# Reshaping a nanobody against a tRNA-binding domain

The surface covered by this nanobody is built mostly from β-strands, with a short helix and some loops at its margins, and it mixes hydrophobic side chains with charged ones. It belongs to a tRNA-binding domain-containing protein from Candidatus Micrarchaeota. All structures and binding effects described here were computed, and none was measured.

Target sequence: MATLEDFQKLDLRVGKVIDVQDADTKKPMYVLKIDFGELGIKQAIAGIKPFYTEEEILNKKFIFVVNIEPKKIANVLSECMILAASFNDKEKVVILQPEKDIEIGSKVS

Starting nanobody: EVQLVESGGGLVQTGDSLRLSCAASGSISSIPYMAWFRQAPGKQRELVARVKIDGSTFYADFAKVRFTISRDTAKQTVYLQMSSLRPEDTAVYYCAVSRPLDFYWGQGTQVTVSS

Predicted structure:
Amino acid sequence: MATLEDFQKLDLRVGKVIDVQDADTKKPMYVLKIDFGELGIKQAIAGIKPFYTEEEILNKKFIFVVNIEPKKIANVLSECMILAASFNDKEKVVILQPEKDIEIGSKVS
Amino acid sequence: EVQLVESGGGLVQTGDSLRLSCAASGSISSIPYMAWFRQAPGKQRELVARVKIDGSTFYADFAKVRFTISRDTAKQTVYLQMSSLRPEDTAVYYCAVSRPLDFYWGQGTQVTVSS
Repeated sequence: MATLEDFQKLDLRVGKVIDVQDADTKKPMYVLKIDFGELGIKQAIAGIKPFYTEEEILNKKFIFVVNIEPKKIANVLSECMILAASFNDKEKVVILQPEKDIEIGSKVS
Repeated sequence: EVQLVESGGGLVQTGDSLRLSCAASGSISSIPYMAWFRQAPGKQRELVARVKIDGSTFYADFAKVRFTISRDTAKQTVYLQMSSLRPEDTAVYYCAVSRPLDFYWGQGTQVTVSS
């Protein structure tokens, strides 16, 4: 059973995707660079390429976990994770956005 | 390690044109992504346009008609041609370079458009 205190350990932020590049990986993935305002620019590797084109995600705001342990994947450092809903073991993957516009770096709770 | 030097900003009148330049220098010859961002007073930084090494471009909606991004790969230089300038285009314009492992900003060049 997760407590409120457990949830509060996650640092969830609104970030704006400012760069999208193909990852040099066997699976179809993107390397994303995300502007989090005062938190700076962070990088993520995300398996959303089968579901999204670059044009659908560049210059748009999404929700990220920014305090996960960084992990190297294909010589790229993944520093945060984009939040997505998935259905039926990834038959559909849909990334989450703020319902209304809000400032880059806003805390999510 | 990439150094970015912007130039071409200044004070202009509504309706004028300006061309911004940004020269990249450093240890590597290939830069996949070059871009312009801007930051108006009291606002957060926003993408204006970006160009990839293959020449493909992306423009923010406000820039699609009036601005043109281009690059000279031999000079490692990105340009922003701005036409029909309006007071709302007043901002500091930043050059940016992205590679798989790093991201760099320039120091910015001021563009001020008087009515």

Residues are numbered sequentially along each chain, without an antibody numbering scheme. In the starting model, the binder's framework residues F37 and W105 rested on target I18 and I41, while Q44 reached target E103 and I104. From CDR2, R50 and K52 formed salt bridges with target E54. CDR1 lay near target D19, and CDR3 near target K33. Each trial altered the running best, initially this design, and was compared with it.

## The tip of CDR3

Trial 1 made the swap P100K, replacing a proline that grazed target Q21, K33, Q43 and V76. Predicted affinity was essentially unchanged, and the starting design was kept. The lysine hydrogen-bonded to target K33 through its backbone, but its charge found no partner.

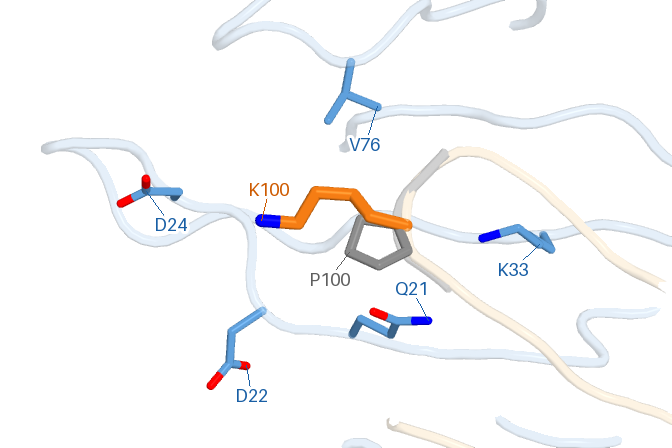
P100K near target Q21, D22, D24, K33 and V76, with the old side chain gray, the new one orange and target residues blue. Dashes in these pictures mark polar contacts in a single prediction; only those that persist from model to model count as bonds in the text.

Trial 2 changed the next residue with L101S. The leucine had only brushed target N75 and V76. Computed binding went up, and this became the running best. The serine made just a faint contact with target Q43, so new contacts hardly explain the gain. A small polar residue may suit a position where leucine stayed largely exposed.

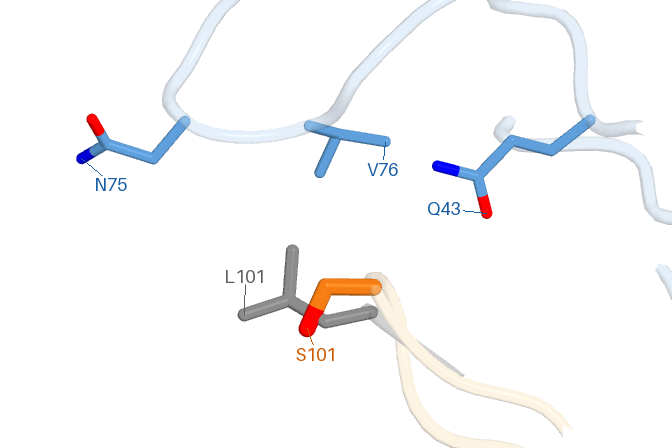
L101S with target Q43, N75 and V76.

Trial 3 repeated P100K with S101 now present. The proline lightly touched target Q21, V31, K33, Q43 and V76. The variant scored below the running best and was dropped. Again the lysine offered only a backbone hydrogen bond to target K33, perhaps too little to repay the loss of proline's rigidity in this version of the loop.

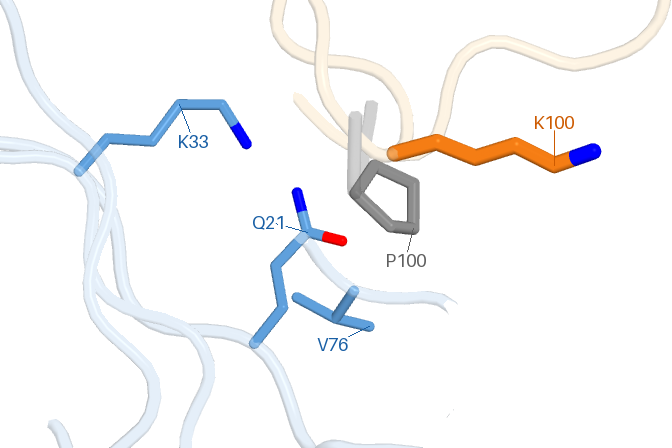
P100K beside target Q21, K33 and V76.

## CDR2 and the flanks of CDR3

Trial 4 combined F58Q+S101K. The binder's F58, in CDR2, lay against target L58 and N59, while S101 skimmed target Q43. Predicted affinity decreased, and neither swap was kept. The glutamine retained only target L58, and the lysine leaned on target N75. Elsewhere, binder R50 gained bonds to target D19 and V20, but Y33 traded target I18 and D19 for Q21, and S98 lost its bond to target K33. The interface had apparently shifted, and neither swap can be blamed alone.

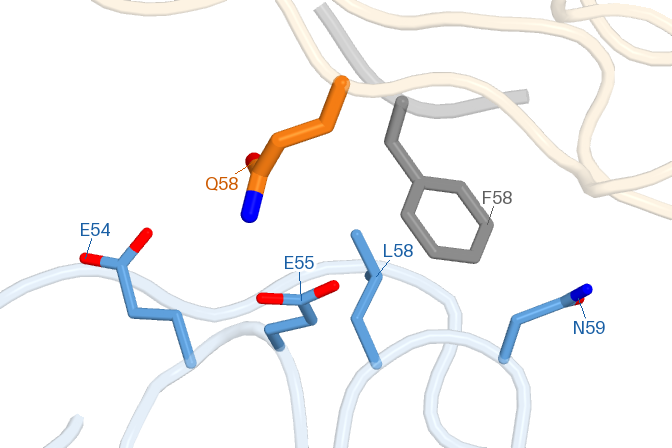
F58Q with target E54, E55, L58 and N59.

Trial 5 tested S98N in CDR3, where the serine hydrogen-bonded to target D19, Q21 and K33. It ranked far lower and was discarded. The model could not place this binder reliably, leaving no contacts to interpret. Asparagine is also polar, but may be too large for the space among those residues.

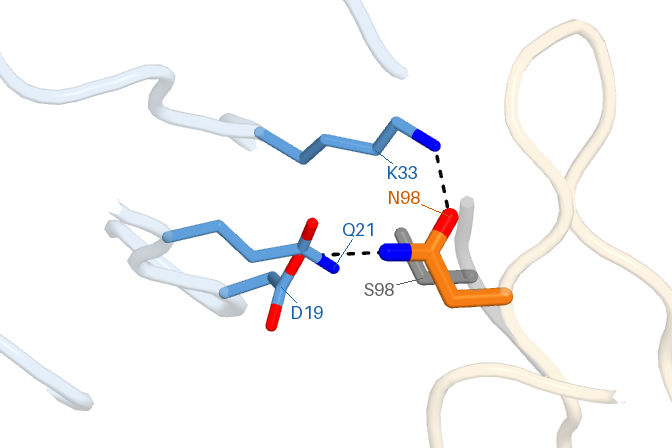
S98N with target D19, Q21 and K33.

Trial 6 introduced P100S, removing the proline's light contacts with target Q21, V31, K33, Q43 and V76. Computed binding went down sharply, so proline stayed. Serine, like lysine before it, made a backbone hydrogen bond to target K33. That bond was evidently no guarantee of improvement, and a more flexible loop may have been the cost.

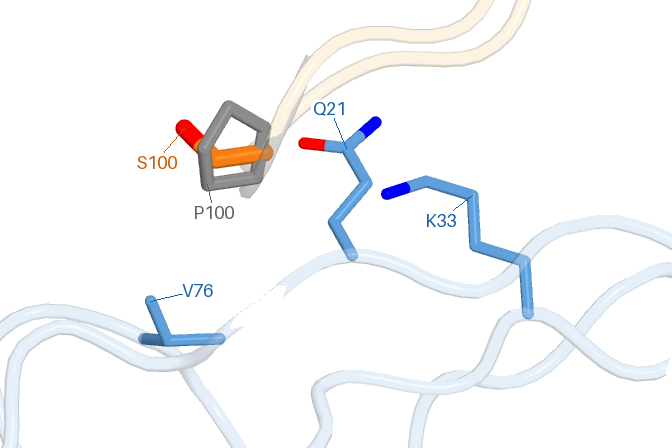
P100S near target Q21, K33 and V76.

Trial 7 put F58V in place of the ring that spanned target L58 and N59. The variant scored below the running best and was set aside. Valine touched only target L58, probably because it is too short to cover both residues.

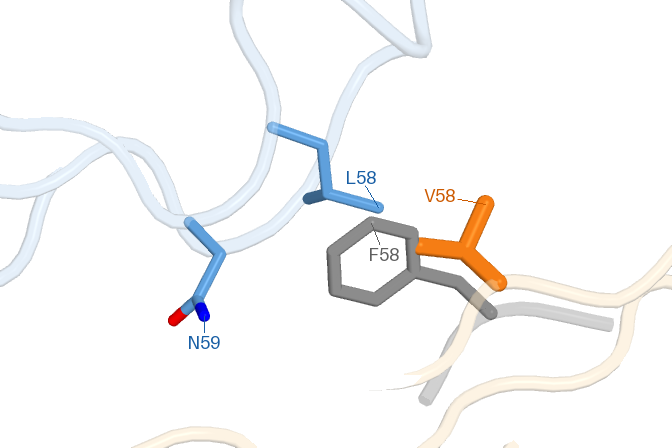
F58V facing target L58 and N59.

In trial 8, F103Y added a hydroxyl to a CDR3 ring that sat on target I18 and I41. Predicted affinity decreased, and phenylalanine remained. The tyrosine kept both contacts and added target K33, while binder R45 gained a salt bridge with target D35. These contacts do not explain the decline, although a hydroxyl can be costly to bury near hydrophobic side chains.

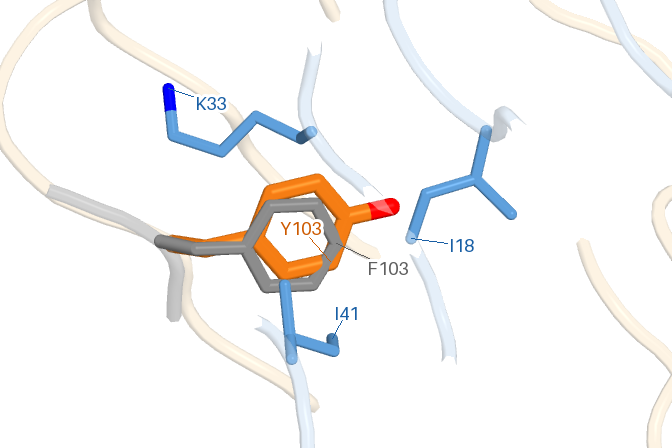
F103Y among target I18, K33 and I41.

Trial 9 tried F58L, an aliphatic replacement for the ring on target L58 and N59. It ranked lower and was not kept. The new leucine touched target E55 and L58 but missed N59. Together with valine, it suggested that hydrophobicity alone could not replace a broad, flat side chain.

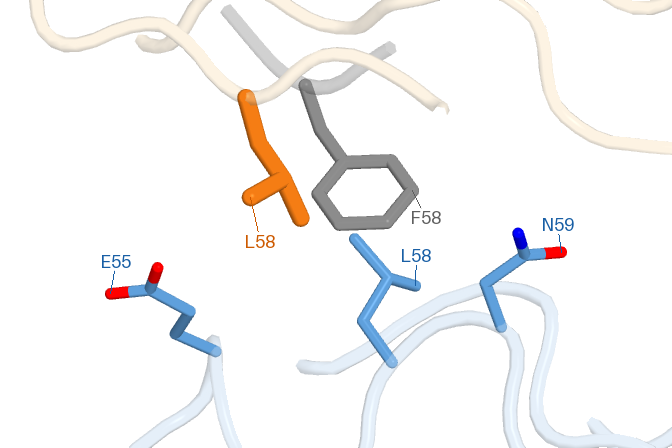
F58L with target E55, L58 and N59.

Trial 10 paired R99V+P100K. The binder's R99 had a backbone hydrogen bond to target K33, and P100 had its light contacts around target Q21 and V76. Computed binding went down steeply, and the pair was rejected. No dependable complex emerged. The drop exceeded that for P100K alone in trial 3, which suggests that valine added harm, at least beside the lysine.

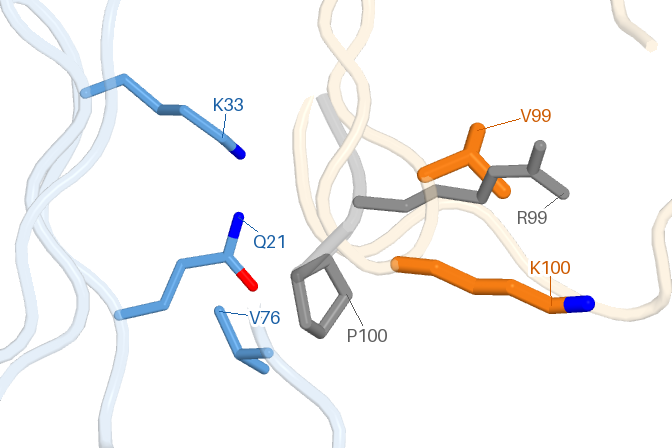
R99V+P100K laid onto the earlier design's pose, with target Q21, K33 and V76.

Trial 11 made F58Y, adding a hydroxyl to the ring over target L58 and N59. The variant ranked about level with the running best, which stayed in place. Tyrosine preserved both contacts and hydrogen-bonded to target N59, while binder S98 gained contact with target D19. The ring seemed to be what mattered, since the extra bond brought no clear benefit.

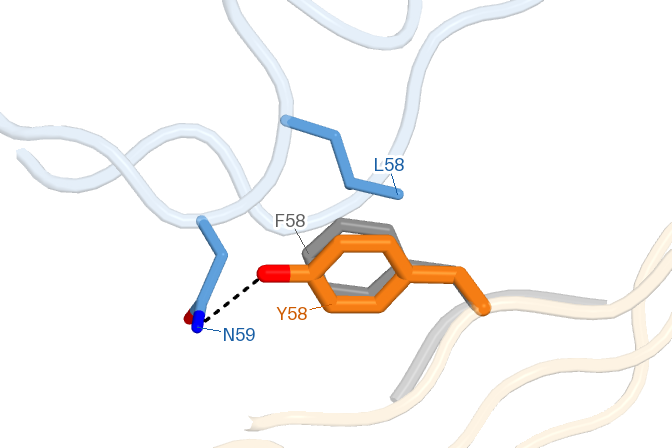
F58Y against target L58 and N59.

## CDR1 and the central strands

Trial 12 moved to CDR1 with P32N, where the proline had only glanced off target Q21. Predicted affinity increased, making this the new running best. Asparagine settled against target Q21 and hydrogen-bonded to D19, and the backbone of binder P100 gained a bond to target K33. An amide can donate hydrogen bonds that proline cannot, which plausibly suited this polar patch.

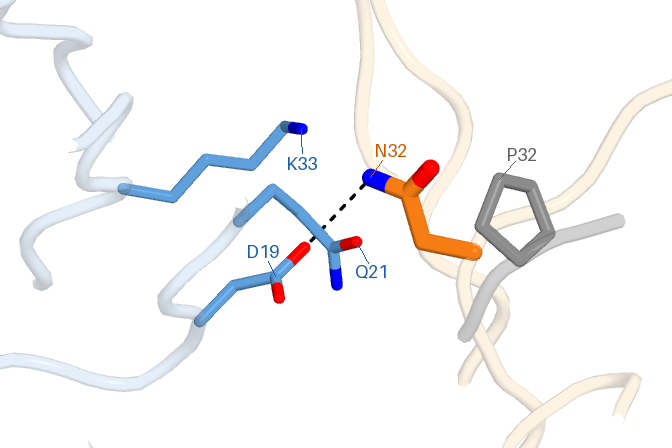
P32N near target D19, Q21 and K33.

Trial 13 used F103G to remove the side chain that now covered target I18, K33 and I41. It scored far below the running best and was abandoned. The binder's position became uncertain in the model. Glycine would presumably leave the hydrophobic patch uncovered and loosen the loop.

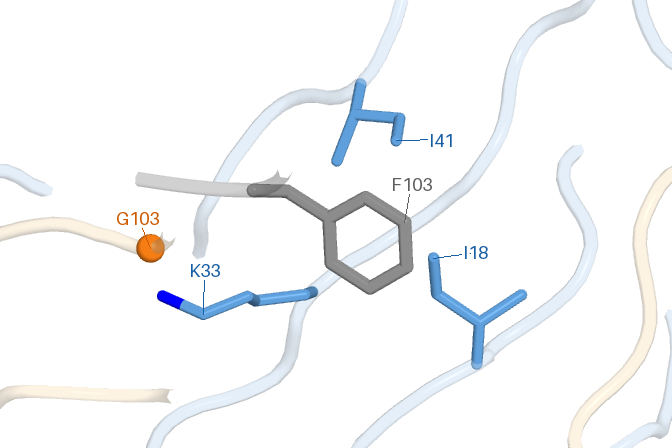
F103G with target I18, K33 and I41.

Trial 14 joined F58M+D102Y. The phenylalanine lay on target L58 and N59, and the CDR3 aspartate had marginal contact with target K33. Predicted affinity decreased greatly, and both swaps were discarded. No trustworthy binding geometry was found. Losing the ring fits the earlier results at position 58, but the bulky new tyrosine could also have been responsible.

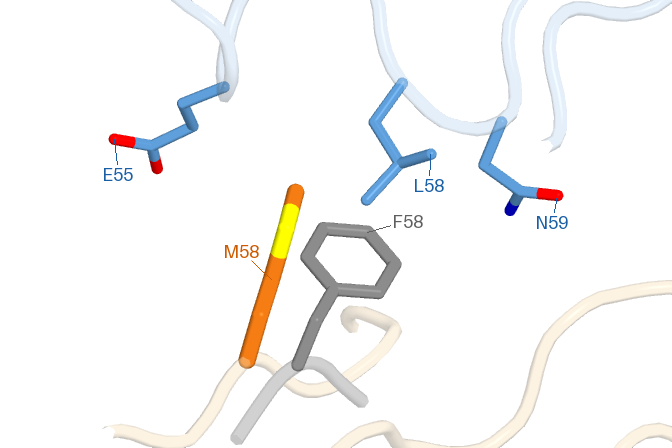
F58M with target E55, L58 and N59.

Trial 15 examined F103I, another replacement for the ring on target I18, K33 and I41. It ranked much lower, so F103 was retained. Isoleucine reached only target I41, and binder N32 lost its bond to target D19. A branched side chain apparently could not span the patch as the ring did.

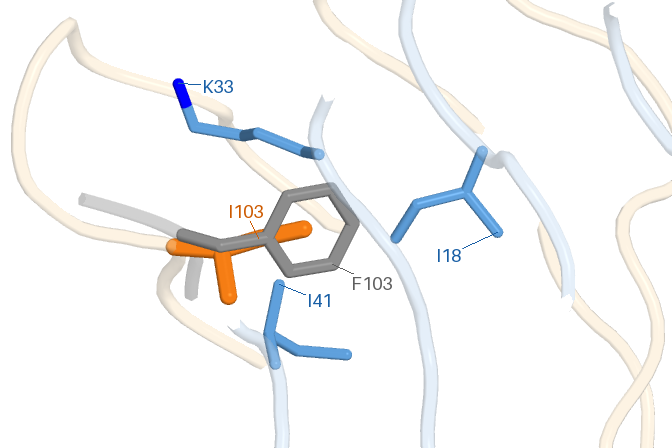
F103I beside target I18, K33 and I41.

Trial 16 made S98T, adding a methyl group to the serine that now bonded to target D19 and K33. Computed binding went down by a wide margin, and serine was kept. Threonine touched target D19 but made neither hydrogen bond. Binder N32 also lost its bond to target D19, although L47 gained contact with target L58. As with asparagine, extra bulk probably disturbed a tight polar site.

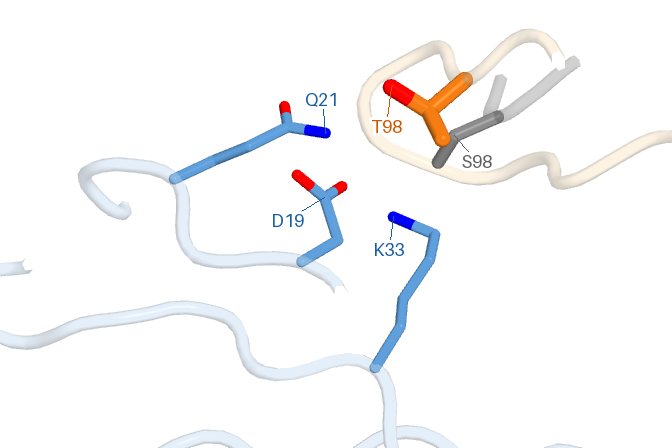
S98T among target D19, Q21 and K33.

Trial 17 combined Y33T+P100K. The binder's Y33, in CDR1, rested on target I18 and D19 and hydrogen-bonded to the I18 backbone, while the P100 backbone bonded to target K33. The pair scored above the running best and was carried forward. Threonine touched and hydrogen-bonded to target D19, and the lysine now reached the backbone of target D22 and formed a salt bridge with D24. Binder R50 gained contact with target L58, K52 bonded to the target V20 backbone, and S98 to target Q21, while N32 lost its bond to target D19. The smaller residue at 33 may have let the binder settle differently, but neither swap was tested alone on this background.

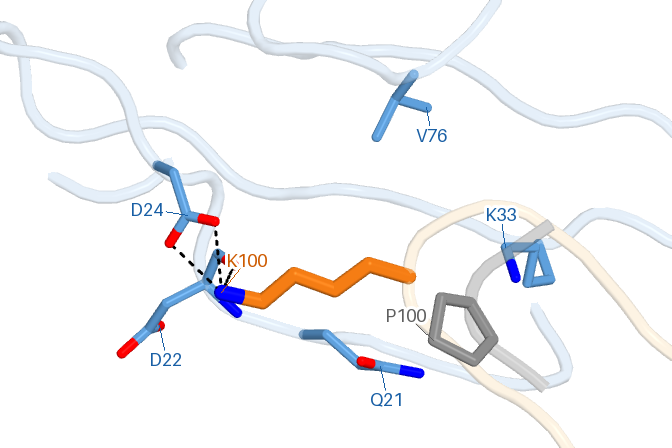
P100K with target Q21, D22, D24, K33 and V76.

## The resulting interface

The best design overall carried P32N+Y33T+P100K+L101S. It ranked far higher than the starting nanobody, and its interface was predicted with confidence.

Final nanobody: EVQLVESGGGLVQTGDSLRLSCAASGSISSINTMAWFRQAPGKQRELVARVKIDGSTFYADFAKVRFTISRDTAKQTVYLQMSSLRPEDTAVYYCAVSRKSDFYWGQGTQVTVSS

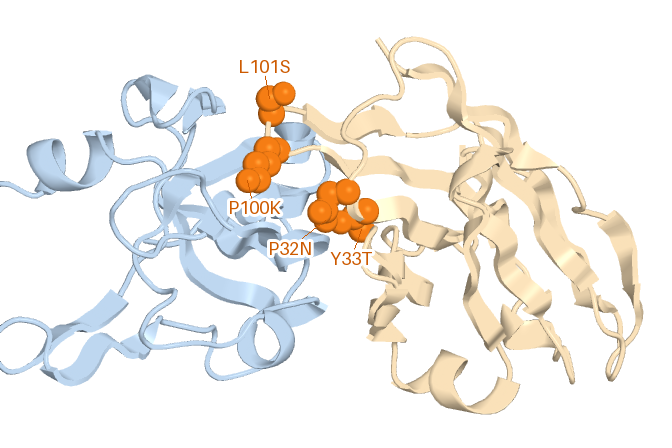
The final complex, with the target pale blue, the binder pale orange and side chains that differ from the start shown as orange spheres.

The predictions favor a binder that covers the target's hydrophobic residues with rings. Position 103 needed phenylalanine over target I18 and I41, where even tyrosine fared worse. Position 58 accepted phenylalanine or tyrosine across target L58 and N59, whereas valine and leucine fell short. Binder F37, Q44, L47, R50, K52 and W105 also carried the modelled interface, though they were never varied.

Around target D19, Q21 and K33, the predictions favor compact polar residues: serine at binder position 98, asparagine at 32 and, alongside K100, threonine at 33. Serine was also preferable to leucine at 101. Lysine at 100 belonged to an improved design only with N32 and T33 present, when it could reach target D24. The changes to avoid are enlarging S98, giving up the ring at 58 or 103, and replacing P100 with a side chain that finds no partner.